Scientist: The starting design is a 79-residue minibinder against a HIT family protein from a Planctomycetota bacterium.

Target: MRNPDCIFCKIIAGEIPSVQVYGDDRVVAFLDINPIAPGHTLLVPREHHATLPETPPEVLAALMAAARPVAQGLLAATRGEGFNFFQFNGACSGQEVMHLHFHLIPRRARDGVSFQWKQGRYREGEMAALGERIRGAIRCV

Starting binder: GGGSLSDAEAEKAALALFAKFFKKNLGNQDAWQELFDAAENDDEKKIKKLLKKVDPKADLSDEVIEKFMKLIKQLGKAF

Here is the predicted structure of the unmutated complex.
Amino acid sequence: MRNPDCIFCKIIAGEIPSVQVYGDDRVVAFLDINPIAPGHTLLVPREHHATLPETPPEVLAALMAAARPVAQGLLAATRGEGFNFFQFNGACSGQEVMHLHFHLIPRRARDGVSFQWKQGRYREGEMAALGERIRGAIRCV
Amino acid sequence: GGGSLSDAEAEKAALALFAKFFKKNLGNQDAWQELFDAAENDDEKKIKKLLKKVDPKADLSDEVIEKFMKLIKQLGKAF
């Protein structure tokens, strides 16, 4: 499934140039033009799916299968000491392109990159109660 | 007189200009930042100057520039 208005679908189709570093029948990976760090890579399914919950399980499996060799190659080529692996779902979470994509960002000690969040808190009893509701909701999907 | 470009023709021209910019400026982060900033600020004069550097024969009609800036804004969200 392809969306002709999607910037990532255009990149996957070759209509917009990219530096592709991986490809198989279901998955493409290419460098981020505006990287957080050298080697910053986007891993995307060829099929257009907006978010993780909307993506067929077999496509998610193909993405994770590809993530391993892509991560190994990135670490070797950049001499990375580690990497961040993350993905956003929905505008409120920072997703701006509605085509599922994972970020792989090679990291080294003291590379000047930081990610910071303010800690949240639970009121008394709320964590256990929420856990029960989440377990129940998962069983109904 | 003369006709203007169709949407499809303007989009094709904008993609061709982007491909030239991409090829000439790959890995040049200052050039990329300048391009993304110009598009975000709707700075058409800056966009035209940047495009002339990569293709002196560039079609800088309003239709092509509109499609090009839309593309760069989309890429700025992607990257």

How does it sit?

Colleague: All structures and binding effects here are computed, not measured. From the binder's first helix, Leu15, Phe18, Ala19 and Phe22 cover the target's Ile16–Pro17–Ser18 loop, while Glu11 forms a salt bridge with target Lys10. Trp32 in the second helix meets target Ile33, and Leu75 in the fourth meets target Ile7. The binder's tail ends in Phe79.

Scientist: What happens with Ser61Ala and Phe79Arg?

Colleague: Predicted binding is stronger, and this candidate becomes the running best. Loop position 61 makes no lasting target contact either way. Phe79 lay against target Ile11, Phe30, Asp32, Ile33 and Leu42. The pose now shifts, and Arg79 lies along target Phe88, Gly94 and Glu96, its backbone hydrogen-bonding to His101 and the backbones of Glu96 and Val97. That anchoring plausibly helps. Binder Phe36 and Gly76 also engage target Asn34, while Gln29 releases it.

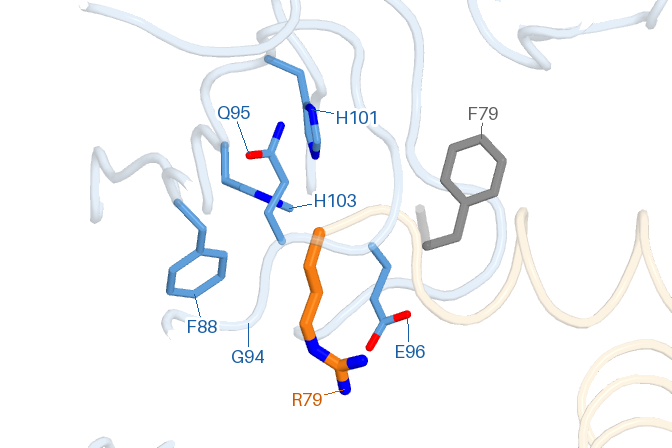
Phe79Arg near target Phe88, Glu96 and His101, with the old binder laid onto the new pose and the old side chain gray, the new orange and target residues blue. Each close-up shows one of several predicted models, with close polar atoms joined by dashes; the description keeps to bonds found in a majority of the models.

Scientist: How about Phe22Asp with Gln74Lys?

Colleague: The calculation strongly disfavors them and cannot place the binder reliably. Phe22 covered target Pro17 and Ser18, and Gln74, in the fourth helix, touched target Ile7. Putting charges against largely nonpolar surfaces may be the cost.

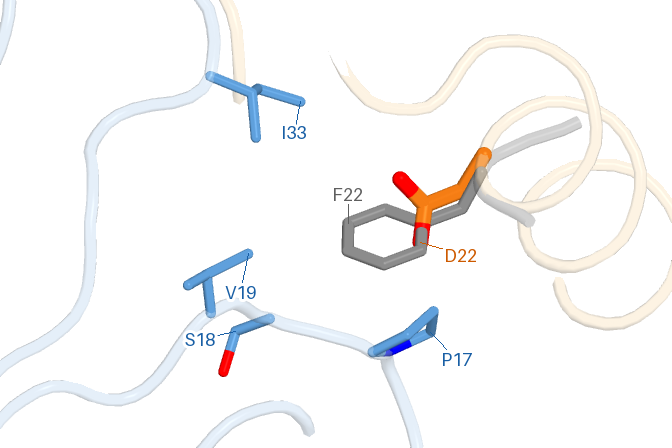
Phe22Asp with target Pro17, Ser18, Val19 and Ile33.

Scientist: And Phe18Trp, Ala19Leu and Leu26Val?

Colleague: Predicted affinity decreases sharply. Trp18 keeps target Pro17 but trades Ile16 for Ile33, and Leu19 stays on Pro17. In the following loop, the shorter Val26 loses target Val19. Binder Phe36, Leu75 and Arg79 also lose contacts, so extra bulk on the first helix may unseat distant parts of the interface.

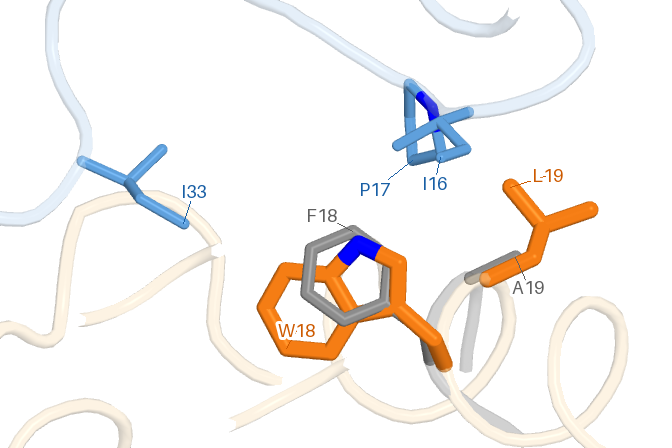
Phe18Trp and Ala19Leu beside target Ile16, Pro17 and Ile33.

Scientist: What do Phe22Met, Leu26Ile and Phe36Ile do?

Colleague: They make predicted binding much weaker. Met22 still reaches target Pro17 and Ser18, but Ile26 only grazes Val19. In the second helix, Ile36 keeps target Asn34 and loses Ile33. All remain hydrophobic, which suggests that shape and reach matter too.

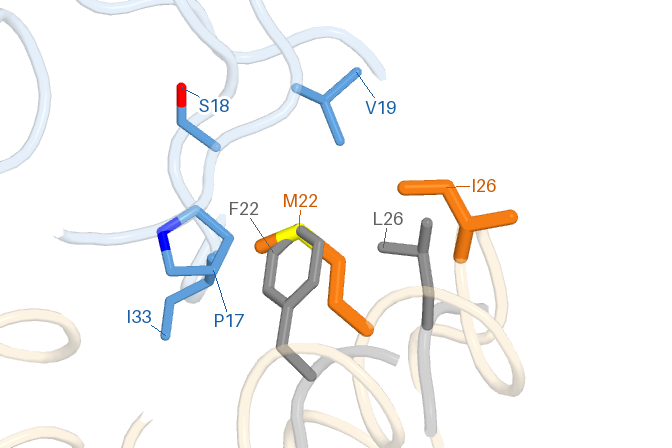
Phe22Met and Leu26Ile near target Pro17, Ser18 and Val19.

Scientist: Take Phe18Gln, Ala19Asp and Leu71Phe.

Colleague: That combination is predicted to be deleterious. Gln18 loses target Ile16, and Asp19 hardly reaches Pro17. In the fourth helix, Phe71 rests against target Ile7 and Lys10, where leucine only skimmed Ile7 and Ile16. That added contact may not repay placing polar groups over a hydrophobic loop.

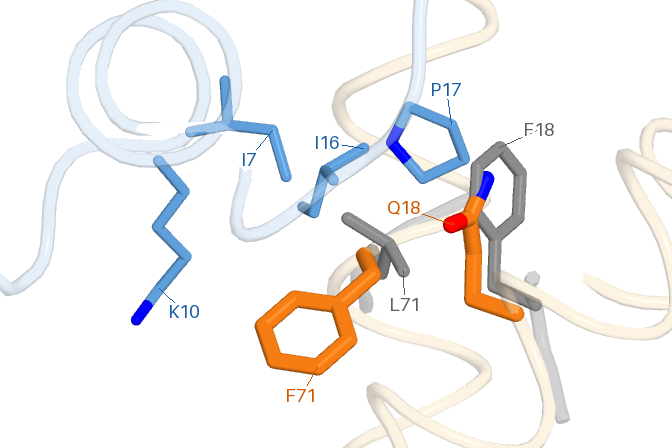
Phe18Gln and Leu71Phe with target Ile7, Lys10, Ile16 and Pro17.

Scientist: What comes of Trp32Val with Ala78Trp?

Colleague: Predicted affinity falls a long way. Val32 keeps little of tryptophan's contact with target Ile33. In the tail, Trp78 leaves target Phe8 for Ile36, Phe86, Phe88 and His103, and its backbone hydrogen bond moves from His101 to His103. Either exposing Ile33 or rearranging the tail could outweigh the new aromatic contacts.

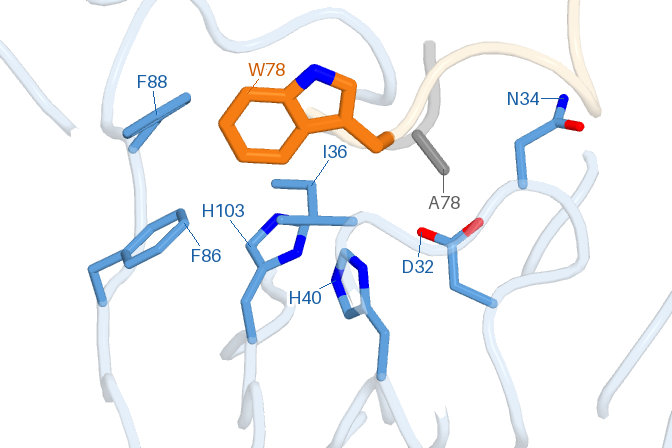
Ala78Trp among target Ile36, Phe86, Phe88 and His103.

Scientist: Suppose the substitutions are Gly2Asn, Trp32Met and Lys77Arg.

Colleague: The calculation disfavors that candidate. Position 2, near the N-terminus, stays off the target, Met32 still meets target Ile33, and Arg77 in the tail lies against target Glu96 as lysine did. The contacts leave this result unexplained.

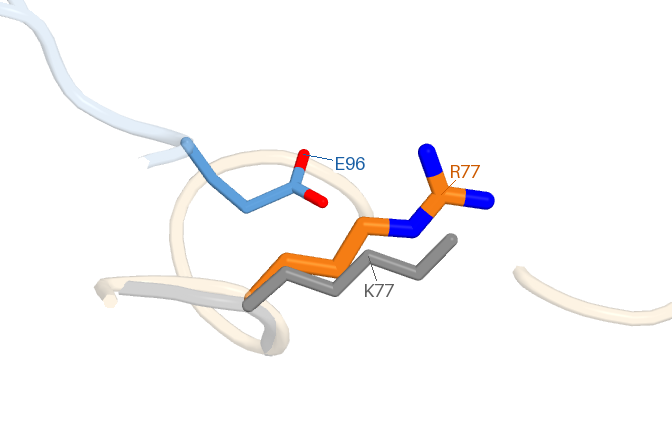
Lys77Arg next to target Glu96.

Scientist: What about Phe22Leu and Leu75Phe?

Colleague: Predicted binding is far weaker, and no dependable arrangement emerges. Leucine might cover target Pro17 and Ser18 less well than the flat ring, or phenylalanine might crowd target Ile7 where Leu75 fitted. The two effects cannot be separated.

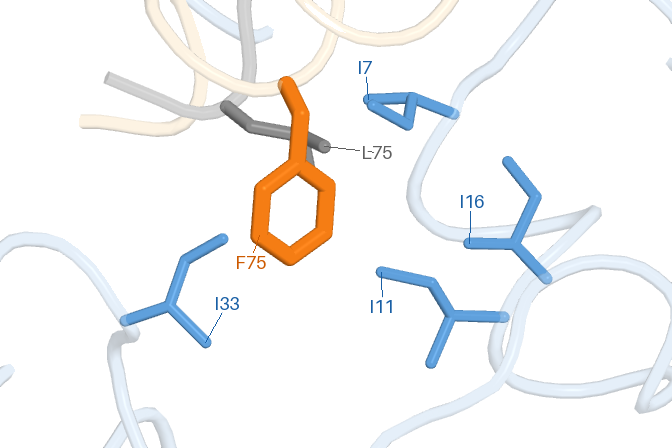
Leu75Phe with target Ile7, Ile11, Ile16 and Ile33.

Scientist: How do Ala19Tyr and Phe22Tyr fare?

Colleague: Predicted affinity decreases. Both tyrosines keep target Pro17, and Tyr22 retains Ser18 while adding a hydrogen bond to its backbone. No lost partner accounts for this, though a new hydrogen bond need not repay taking a hydroxyl out of water.

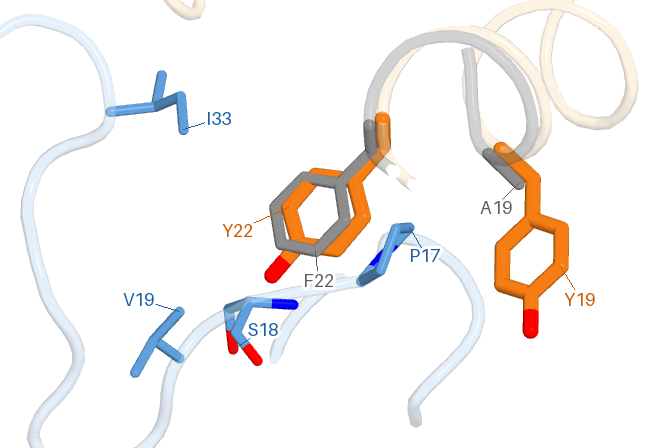
Ala19Tyr and Phe22Tyr beside target Pro17, Ser18 and Val19.

Scientist: And Phe22Gly with Leu71Ser?

Colleague: These are predicted to be highly deleterious, leaving the binder's position uncertain. Glycine removes the ring covering target Pro17 and Ser18 and tends to destabilize helices. Serine replaces a hydrophobic group near target Ile7 and Ile16. Both fold and interface could suffer.

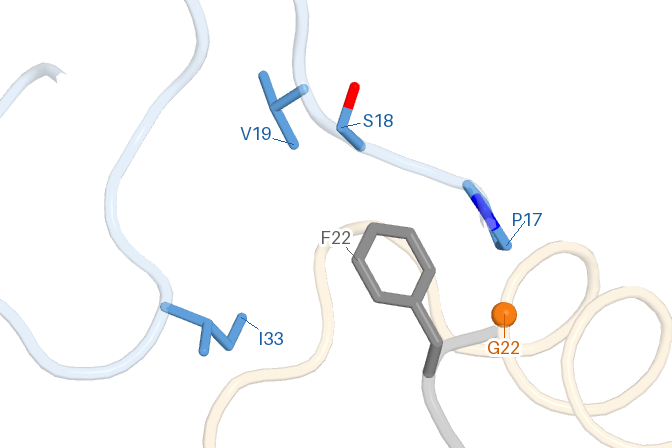
Phe22Gly with target Pro17, Ser18 and Ile33.

Scientist: What is the outcome for Phe36Leu, Gln74His and Arg79Gln?

Colleague: Weaker predicted binding. His74 keeps target Ile7, but Leu36 loses Ile33 and only brushes Asn34. Gln79 moves to target Asp32 and Asn34, retaining the bond to His101 but giving up the backbone pairing with Glu96 and Val97. Binder Gly76 loses its bond to target Asn34 too, suggesting a looser tail.

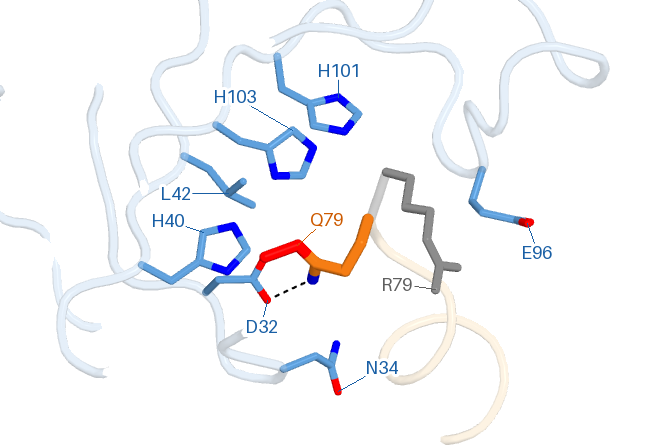
Arg79Gln near target Asp32, Asn34, Glu96 and His101.

Scientist: Consider Phe22Tyr, Phe36Tyr and Arg79Leu.

Colleague: The calculation disfavors them heavily. Tyr22 adds target Ile33 and a hydrogen bond to Val19's backbone, while Tyr36 bonds to Asn34 but loses Ile33. Leu79 settles against target Ile36 and Phe88, exchanging its backbone bonds to Glu96, Val97 and His101 for bonding to His103. Gly76 again releases target Asn34. A hydrophobic end may draw the tail off its anchors.

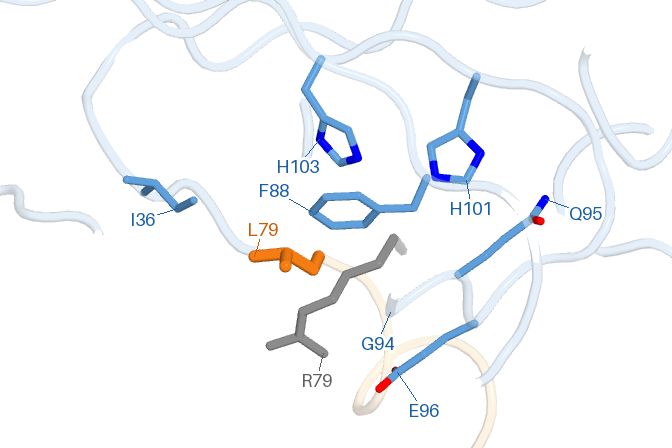
Arg79Leu with target Ile36, Phe88, Glu96 and His103.

Scientist: What happens with Leu15Ile and Leu71Ile?

Colleague: Predicted affinity increases, so both carry forward in a new running best. Ile15 keeps target Ile16, and Ile71 rests on target Ile7, which leucine only skimmed. Branching nearer the backbone may fit this hydrophobic patch more closely, although neither substitution can be credited alone.

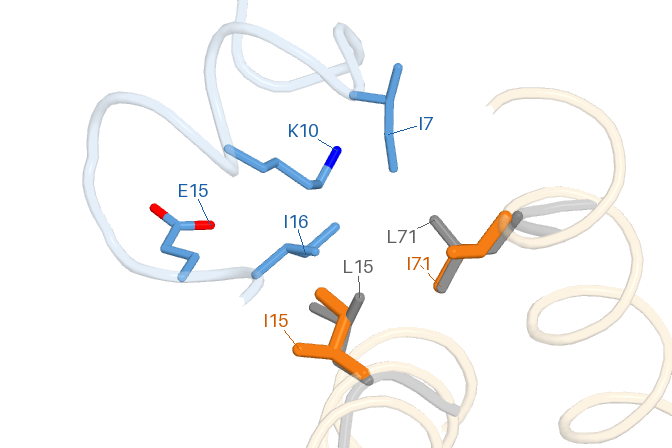
Leu15Ile and Leu71Ile near target Ile7, Lys10 and Ile16.

Scientist: How about Phe18Tyr, Ile47Val and Arg79Asn?

Colleague: Together they are predicted to be beneficial and join the running best. Tyr18 preserves the ring over target Ile16 and Pro17, and position 47, in the third helix, stays clear of the target. Asn79 no longer lies along target Glu96 but keeps Phe88 and the backbone bonds to Glu96, Val97 and His101. The contacts don't explain the gain, but they show that this anchoring needs no positive side chain.

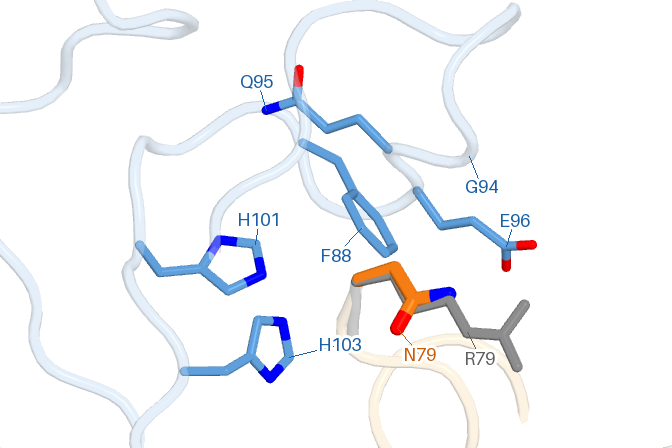
Arg79Asn near target Phe88, Glu96 and His101.

Scientist: What do Phe22Ala and Phe36Ala do?

Colleague: Predicted binding becomes much weaker. In the running best, Phe22 spans target Pro17, Ser18 and Ile33, and Phe36 covers Ile33 and Asn34. The alanines merely graze Pro17 and Asn34, respectively. Methyl groups probably leave too much of that surface uncovered.

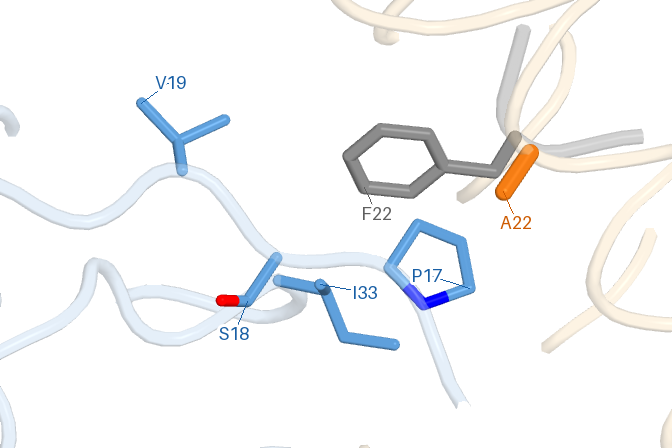
Phe22Ala with target Pro17, Ser18 and Ile33.

Scientist: Take Ala19Lys, Ala78Ser and Asn79Tyr.

Colleague: This candidate is disfavored by the calculation. Lys19 stays on target Pro17. Ser78 gains a hydrogen bond to target Asp32 but loses Phe8. Tyr79 reaches target Ile36, Phe88 and His103, keeping the backbone bond to Glu96 while dropping those to Val97 and His101. The larger ring may cost the tail some anchoring.

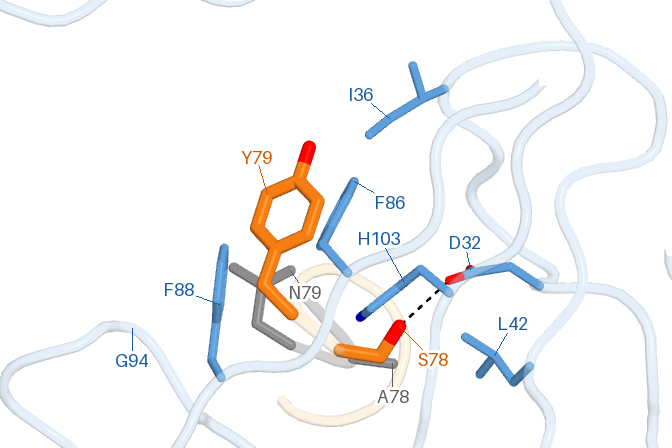
Ala78Ser and Asn79Tyr among target Asp32, Ile36, Phe88 and His103.

Scientist: And Ile15Ala with Ala78Gln?

Colleague: Predicted affinity goes down. Ile15 lay against target Lys10 and Ile16, whereas alanine only brushes Glu15 and Ile16. Gln78 trades target Phe8 and the backbone bonds to His101 and His103 for a backbone bond to Glu96. Position 15 may need bulk where position 78 needs compactness.

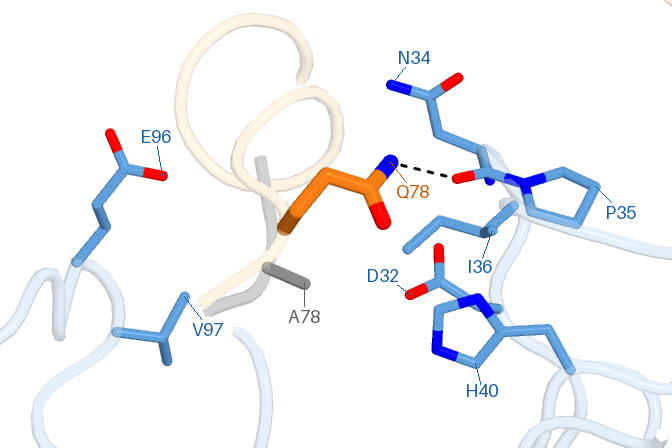
Ala78Gln near target Asp32, Asn34, Glu96 and Val97.

Scientist: What about Tyr18Arg and Leu75Ala?

Colleague: They are predicted to be severely deleterious, with no trustworthy placement of the binder. Arginine puts a charge where a ring covered target Ile16 and Pro17, and alanine shortens the side chain meeting target Ile7. Both changes plausibly erode hydrophobic contact.

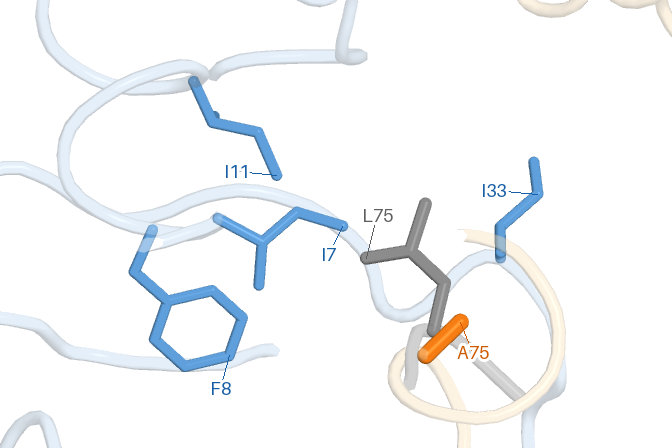
Leu75Ala, laid onto the earlier design's pose, with target Ile7, Phe8, Ile11 and Ile33.

Scientist: Which design comes out best overall?

Colleague: The one carrying Leu15Ile, Phe18Tyr, Ile47Val, Ser61Ala, Leu71Ile and Phe79Asn. Its predicted binding is much stronger than the starting design's, and its interface is modelled with confidence.

Final binder: GGGSLSDAEAEKAAIALYAKFFKKNLGNQDAWQELFDAAENDDEKKVKKLLKKVDPKADLADEVIEKFMKIIKQLGKAN

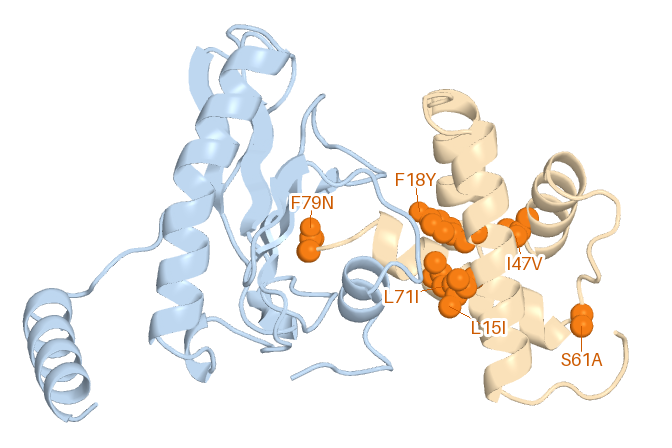
The whole final complex, with the target pale blue, the binder pale orange and side chains that differ from the start as orange spheres.

Scientist: So what does this target want from a binder?

Colleague: Substitutions always came in groups, so single-position preferences are inferences. The predictions favor a fitted hydrophobic face over target Ile16, Pro17 and Val19: isoleucine at binder position 15, phenylalanine or tyrosine at 18, alanine at 19, phenylalanine at 22 and leucine at 26. Every candidate replacing Phe22 is disfavored. Binder Trp32 and Phe36 supply broad rings over target Ile33, while Ile71 and Leu75 supply aliphatic cover for Ile7. Binder Glu11 and Lys77 keep complementary charges beside target Lys10 and Glu96.

In the tail, the predictions favor hydrogen bonding through the binder's backbone: Gly76 to target Asn34, a small Ala78 to His101 and His103, and asparagine or arginine at 79 to Glu96, Val97 and His101. They argue against charging the hydrophobic face, trimming its large side chains, or enlarging Ala19, and against tail residues that gain side-chain contacts at the expense of those backbone bonds.